The target was a DUF4326 domain-containing protein from Actinomycetes.

Target sequence: MSERSPSLPEGTETWSEDERERARRVLAGRATAVNVRRNGPHRRLVPWLLSQDLLTYVGHRGGRHGWPESDFASPFVKQARTDRVAARDAYEEWLNGSPELLRRIDEGELAGRALGCWCAPEPCHAEVLARRAGRGAG

Starting antibody Fv, with heavy (HC) and light (LC) chains each numbered sequentially: VH: EVQLVESGGGLVQPGGSLRLSCAASGFDIDYYRIHWVRQAPGKGLEWVAYIFAKFSFTYYADSVKGRFTISADTSKNTAYLQMNSLRAEDTAVYYCARGASWEWRGKGGFDYWGQGTLVTVSS VL: DIQMTQSPSSLSASVGDRVTITCRASQSILIYLAWYQQKPGKAPKLLIYSFKKLQSGVPSRFSGSRSGTDFTLTISSLQPEDFATYYCQQGFFAEITFGQGTKVEIK

Folding the sequences together gives this model.
């Protein structure tokens, strides 16, 4: 993939640097995890991503907007409550044993997408998905 | 079965206004992006705008920004395109089309289109 | 602002010919390209999305491929119902752009 550094749209000067960096990643065609919590760390980024059709939700059914269940949702929610790193690592092993999900990622289903979860920037399964999606994008 | 039906086209003078409707059936427009795409006689396809009603997002092509307004009435499962300050270059067949749902796992194409409605802007 | 350049603008072919249409994006759109077929007086019909995936009901003689920002639609053996205009469409950014179209005519 050719390197590209697209400029951020107007109005993003008030965003956090984390939000701006994640927006740059997505505009450059790199998948990245984002937190969909309405008043969370990505509260300005997520509405913009939705307006640009750049967000794919990868969590469980729920939240105020009624996010639908994703096939990519982590089965390790209990574990994440006490040890997010361990839960993320368990998710990676689980995903590696899921050939249909791996095929969908490798065929580009998540390429260049912001991957909506509830835990970023803390460790989460969306980081595993983003890393795998980057292999297909290259 | 999924259907989209446009209506409201007609003849209008330059500077005039017209409101197009896109009535959907077989799916809930609240969960999909609804696009307007136009085609001038003998020309190619030009994207105009979309609405994502669930999140109240709208987007417009630069050529229509400030003159056109897209909206939706989800209780009627219908999207609208209000066209103001019409110009001769707005003459086209206007299609509505269904884009990706909010739960879609990646961007697809426009999988369902209406039959189009003709808008003619002439003096 | 992404420019989608199709070539050729038109071509003449016979039934049974292999037809290739190219679409070039002015910058990366990853895999997010769709192909449409349009016959006179009709709405466009989605053929291919995600550059290579066939829409349901589309015959297997249609295929798509990608090399970087160059995308190709191939019709392996042209049929009488395939004489139409074909458009590519980028779907990576929210502002949608179409190619100019390629008209496929009877030789």
């Amino acid at each position: 993939m050719s390197e590209r550094s697209p400029s951020l749209p107007e109005g993003t000067e008030t965003w956090s640097e984390d939000e701006r960096e994640r927006a740059r990643r997505v505009l450059a065609g790199r998948a990245t995890a984002v937190n969909v919590r309405r008043n969370g760390p990505h509260r300005r980024l997520v509405p913009w991503l939705l307006s640009q059709d750049l967000l794919t939700y990868v969590g469980h059914r729920g939240g105020r907007h009624g996010w639908p269940e994703s096939d990519f949702a982590s089965p390790f929610v209990k574990q994440a409550r006490t040890d997010r790193v361990a839960a993320r690592d368990a998710y990676e092993e689980w995903l590696n044993g899921s050939p249909e999900l791996l095929r969908r990622i490798d065929e580009g289903e998540l390429a260049g997408r912001a991957l909506g979860c509830w835990c970023a920037p803390e460790p989460c399964h969306a980081e595993v998905l983003a890393r795998r999606a980057g292999r297909g994008a290259g | 079965e999924v259907q989209l039906v446009e209506s409201g086209g007609g003849l209008v003078q330059p500077g005039g206004s017209l409101r197009l409707s896109c009535a959907a059936s077989g799916f809930d427009i609240d969960y999909y992006r609804i696009h307007w795409v136009r085609q001038a006689p003998g020309k190619g396809l030009e994207w105009v705008a979309y609405i994502f009603a669930k999140f109240s997002f709208t987007y417009y092509a630069d050529s229509v920004k400030g003159r056109f307004t897209i909206s939706a009435d989800t209780s009627k499962n219908t999207a609208y395109l209000q066209m103001n300050s019409l110009r001769a270059e707005d003459t086209a067949v206007y299609y509505c089309a269904r884009g990706a749902s909010w739960e879609w796992r990646g961007k697809g194409g426009f999988d369902y289109w209406g039959q189009g409605t003709l808008v003619t802007v002439s003096s | 602002d992404i420019q989608m350049t199709q070539s050729p603008s038109s071509l003449s072919a016979s039934v049974g010919d292999r037809v290739t249409i190219t679409c070039r994006a002015s910058q990366s759109i990853l895999i997010y390209l769709a192909w449409y077929q349009q016959k006179p007086g009709k709405a466009p019909k989605l053929l291919i999305y995600s550059f290579k995936k066939l829409q349901s009901g589309v015959p297997s003689r249609f295929s798509g491929s990608r090399s970087g920002t160059d995308f190709t639609l191939t019709i392996s053996s042209l049929q009488p119902e395939d004489f139409a205009t074909y458009y590519c469409q980028q779907g990576f950014f929210a502002e949608i752009t179409f190619g100019q179209g390629t008209k496929v005519e009877i030789k």

All structures and changes in binding described here were predicted, not measured.

The first variant combined HC R33H and HC G106F. In CDR-H1, R33 formed a salt bridge with target D53 and a hydrogen bond to the target L50 backbone, while G106 in CDR-H3 grazed target E109 and R113. The pair was predicted to render the binder less potent. No reliable complex emerged, but a shorter, mostly neutral histidine would probably forfeit the salt bridge.

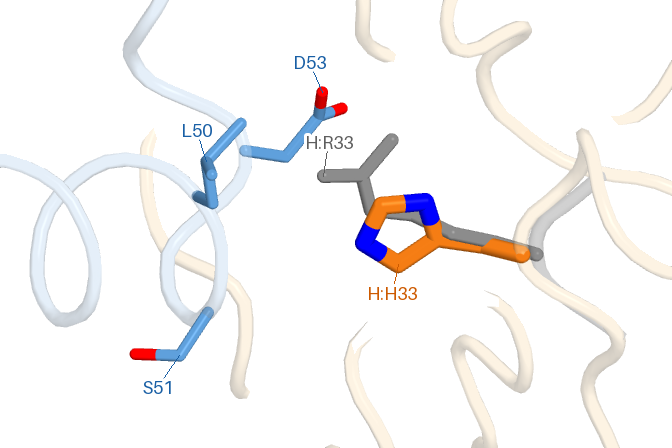
HC R33H near target L50, S51 and D53, with the old side chain gray, the new one orange and target residues blue. Here and below, any dashes link polar atoms that lie close in one sampled model; the text goes by what most predictions agree on, which may be fewer bonds.

The starting sequence remained the working design and next received HC K107Y and LC Y32R. K107 in CDR-H3 brushed target D53; Y32 in CDR-L1 lay against target A111 and hydrogen-bonded to its backbone. The result was likely on par with the working design and was not kept. Y107 stayed peripheral. R32 exchanged A111 for a salt bridge and backbone hydrogen bond with target D53, gains perhaps offset by the nearby positive charge of target R113.

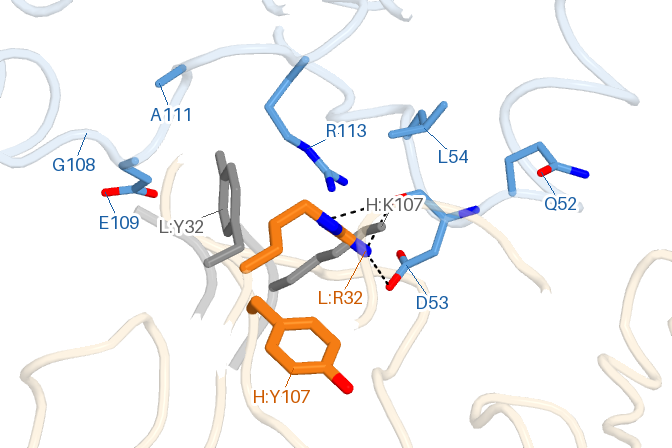
LC Y32R and HC K107Y with target D53, A111 and R113.

LC I31H and LC A94D altered an isoleucine resting on target G108 and a CDR-L3 alanine against target Q52. Together they greatly weakened predicted binding. The complex could not be modelled with confidence, so crowding an acid into the alanine's small space was only a possible explanation.

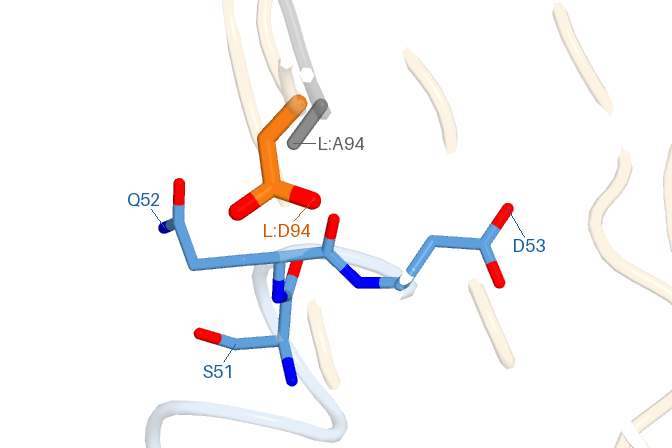
LC A94D overlaid on the working design's pose, beside target S51, Q52 and D53.

HC F57Y was paired with LC F93W. F57 in CDR-H2 covered target P47, L50 and S51, whereas F93 only skimmed target L27 and Q52. Carrying both, the binder was expected to attach less firmly. Both side chains grew, possibly beyond the available room, but no dependable structure showed this.

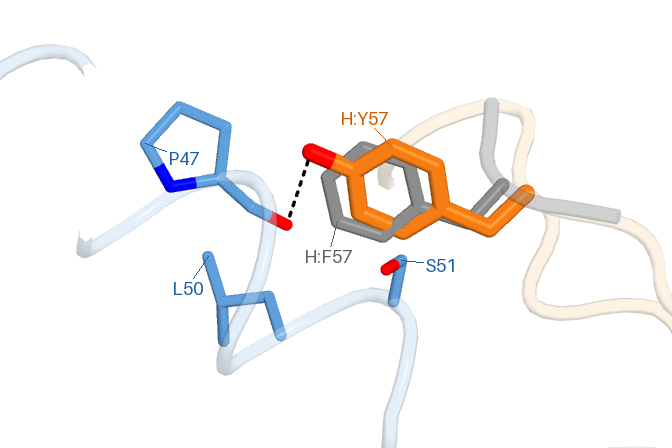
HC F57Y near target P47, L50 and S51.

HC R33H returned alongside HC F55L, replacing the arginine paired with target D53 and a CDR-H2 ring lying against target L50 and H65. Predicted engagement fell sharply, and the binder's placement was uncertain. The drop exceeded that of the earlier R33H variant, hinting that branched leucine fitted poorly, although the accompanying changes differed.

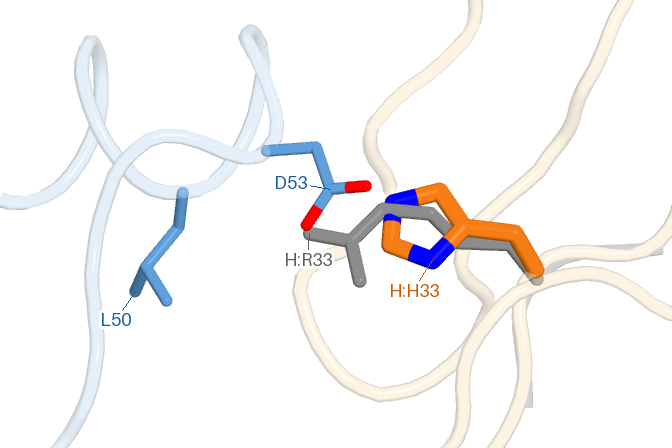
HC R33H overlaid on the working design's pose, beside target L50 and D53.

HC K54E and HC W102F addressed one target loop: K54 hydrogen-bonded to its backbone at H65, and W102 in CDR-H3 covered its G66, W67 and P68. The changes were predicted to make the binder far less potent, and no trustworthy complex resulted. Glutamate cannot donate lysine's hydrogen bond and reverses the charge, but its effect was not separated from that of the smaller ring.

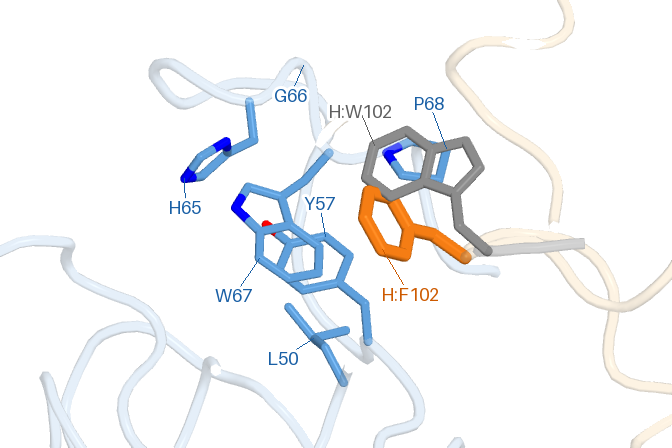
HC W102F near target H65, G66, W67 and P68.

HC F55R replaced the ring against target L50 and H65, while LC S28T altered a CDR-L1 residue without stable target contact. This was likely a much poorer binder than the working design. Although its position was unresolved, placing a charge against a leucine seemed the more plausible cause.

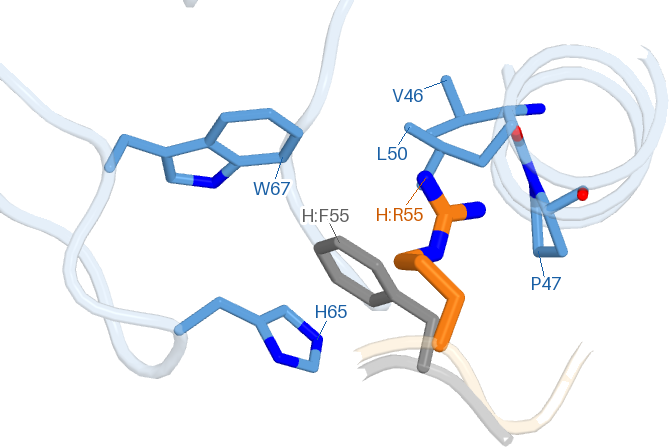
HC F55R overlaid on the working design's pose, near target P47, L50 and H65.

HC K54R and HC R105D changed the lysine bonded to the target H65 backbone and a CDR-H3 arginine grazing target T56. They left predicted binding essentially unchanged and were not retained. R54 preserved the hydrogen bond, and D105 only brushed target R104 and E109, which may explain why this charge reversal was tolerated.

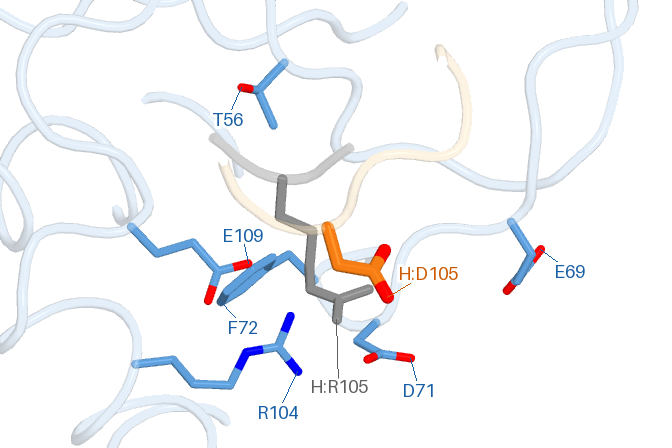
HC R105D near target T56, R104 and E109.

HC F55M was combined with LC F92R. F55 contacted target L50 and H65, and F92 in CDR-L3 sat loosely near target V26, L27, G29, Q52, L54 and G112. With these changes the binder was expected to attach far more firmly, and it became the working design. Flexible, nonpolar M55 kept the ring's contacts, while R92 hydrogen-bonded to the target V26 backbone. HC K107 gained a salt bridge with target D53 and contact with target R113, and LC F93 settled against target L54. Replacing a loose ring with a hydrogen-bond donor may have seated the interface better, though neither change was tested alone.

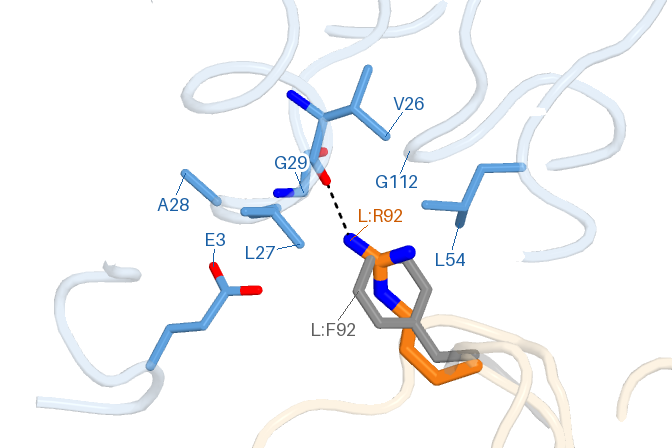
LC F92R near target V26, L27, G29, L54 and G112.

LC Y32F and the reversion LC R92F removed the groups bonded to the target backbone at A111 and V26. Computed engagement dropped steeply. F32 still touched target A111 and F92 lay against target L54 and G112, but both hydrogen bonds vanished and the binder shifted. Nonpolar contact apparently could not replace these polar anchors.

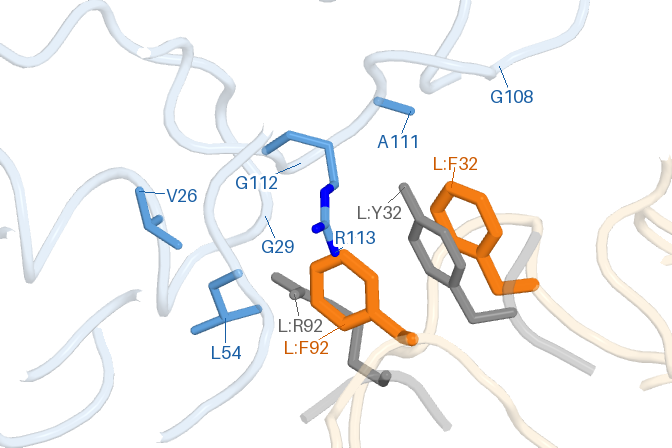
LC R92F and LC Y32F with target V26, L54, A111 and G112.

LC K52H and LC F93H replaced a CDR-L2 lysine against target E107 and the ring spanning target L27 and L54. They rendered the binder less potent in the prediction. H52 scarcely reached target E107, H93 kept only target L54, and HC M55 lost target L50. A new hydrogen bond from LC R92 to the target G112 backbone seemingly did not offset the thinner packing.

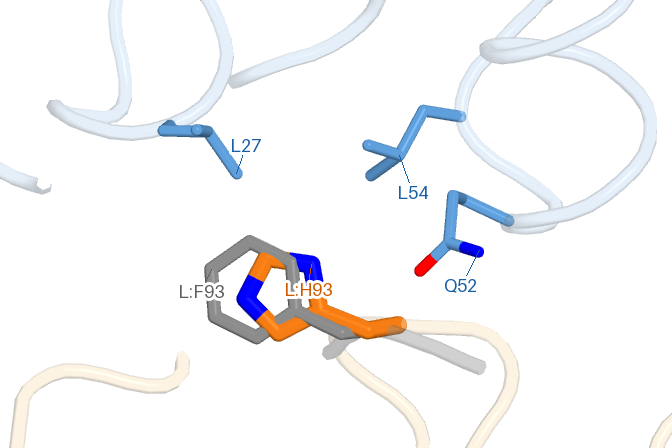
LC F93H near target L27, Q52 and L54.

HC W102L and HC W104D removed CDR-H3 tryptophans, the former against target H65, W67 and P68 and the latter against target T56. The variant was likely a match for the working design, which stood. L102 retained target W67 and P68, although D104 made no lasting contact and HC K54 lost its hydrogen bond. A smaller hydrophobe thus seemed sufficient at 102, casting suspicion on the acid in the earlier K54E and W102F pair.

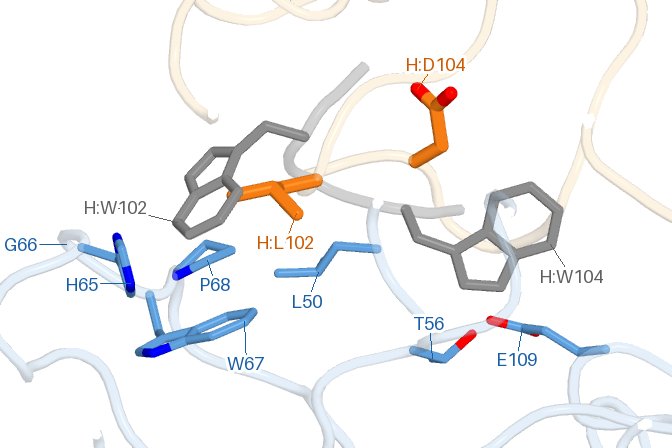
HC W102L and HC W104D with target T56, H65, W67 and P68.

HC F57I and HC K107N replaced the ring over target P47, L50 and S51 and the lysine bridging to target D53 beside target R113. Predicted binding hardly moved, and neither was kept. I57 still covered target L50 and S51, while N107 disengaged, and HC R33 and M55 lost contacts with target L50. Relief of repulsion from target R113 may have balanced these losses.

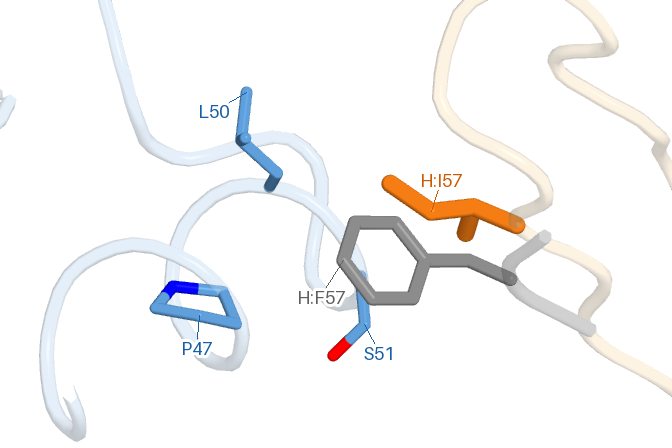
HC F57I near target P47, L50 and S51.

HC E103R and LC I31Q changed a CDR-H3 glutamate against target P68 and the isoleucine on target G108. Carrying them, the binder was expected to hold more firmly, and this became the working design. R103 hydrogen-bonded to the target E69 backbone, and Q31 kept its contact with target G108 while bonding to its backbone. HC Y50 switched its hydrogen bond from target S51 to D53, and HC R33 lost its bond to target L50. The new donors probably suited these exposed loop backbones, though their shares were not separated.

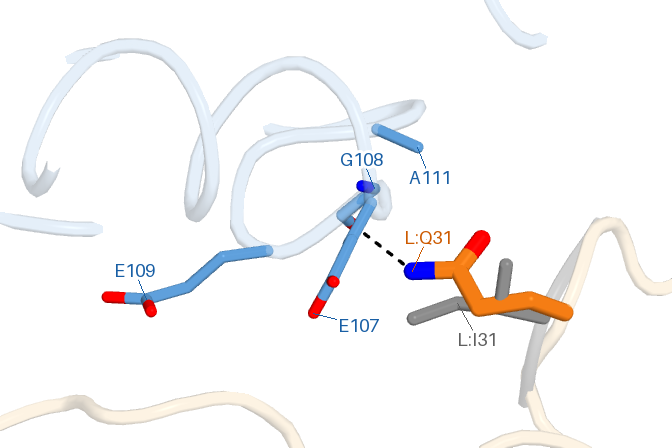
LC I31Q near target E107, G108, E109 and A111.

HC R105T was then joined with LC Y32R. R105 now touched target R104 and formed a salt bridge with target E109, and Y32 still held target A111. Modelled engagement was reduced. The binder shifted, T105 merely grazed target T56, and HC Y50 left target D53. R32 lay near target R113 without the D53 salt bridge it had made earlier, so its charge was perhaps uncompensated this time.

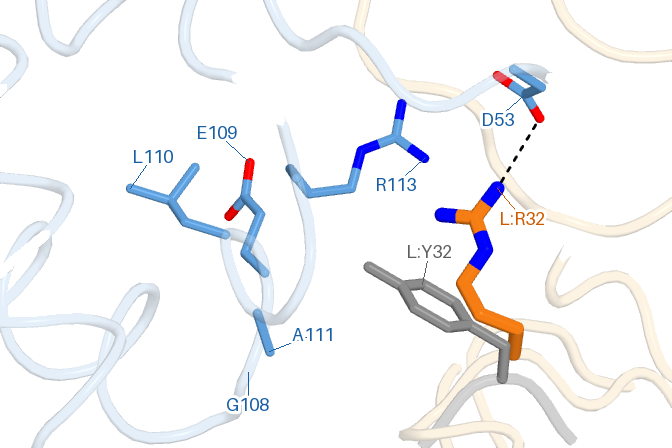
LC Y32R near target D53, A111 and R113.

HC W104N was paired with LC L30I. W104 now lay against target T56 and R113 and hydrogen-bonded to the target E109 backbone; L30 in CDR-L1 touched target G29 and A111. The changes were predicted to lower the binder's potency. I30 kept its contacts, but N104 touched and bonded to target T56 alone, and HC R105 lost target R104. The tryptophan, dispensable earlier, may have mattered more once it had gained partners.

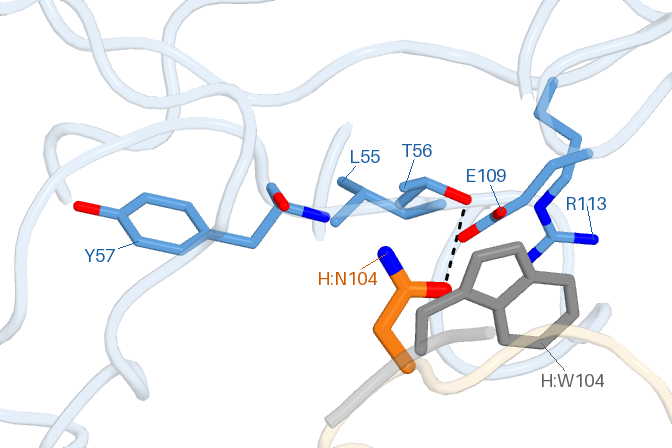
HC W104N near target T56, E109 and R113.

The best design overall carried HC F55M, HC E103R, LC I31Q and LC F92R. Its interface was modelled confidently, and it was predicted to bind far better than the start.

Final sequence: VH: EVQLVESGGGLVQPGGSLRLSCAASGFDIDYYRIHWVRQAPGKGLEWVAYIFAKMSFTYYADSVKGRFTISADTSKNTAYLQMNSLRAEDTAVYYCARGASWRWRGKGGFDYWGQGTLVTVSS VL: DIQMTQSPSSLSASVGDRVTITCRASQSILQYLAWYQQKPGKAPKLLIYSFKKLQSGVPSRFSGSRSGTDFTLTISSLQPEDFATYYCQQGRFAEITFGQGTKVEIK

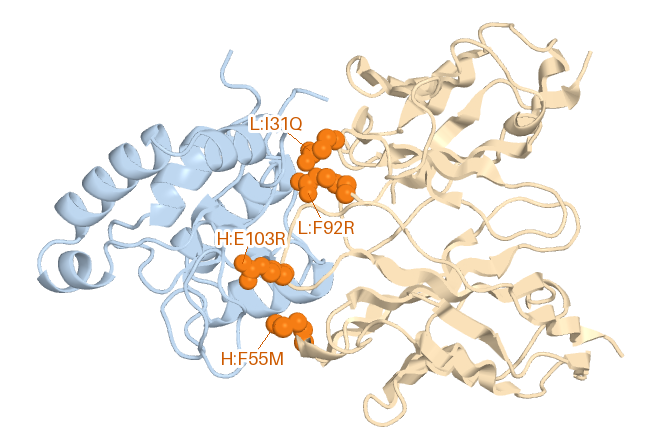
The final complex, with the target pale blue, the binder pale orange and side chains differing from the start as orange spheres.

The predictions favored hydrogen-bond donors facing the target's exposed backbone: LC R92 at V26, LC Q31 at G108, LC Y32 at A111, HC R103 at E69 and HC W104 at E109. Target D53 formed a polar center served by HC R33, Y50 and the more dispensable K107, while HC R105 and LC K53 paired with target E109 and E107.

Nonpolar side chains were favored elsewhere: methionine at HC 55 and phenylalanine or isoleucine at HC 57 around target L50, tryptophan or leucine at HC 102 over target W67 and P68, and phenylalanine at LC 93 against target L27 and L54.

Because all changes came in pairs, individual liabilities remained inferences. The predictions argued against histidine at HC 33, arginine or leucine at HC 55, acids at HC 54 or LC 94, enlarging the rings at HC 57 and LC 93, removing the donors at LC 32 and 92, and placing an unpaired positive charge beside target R113.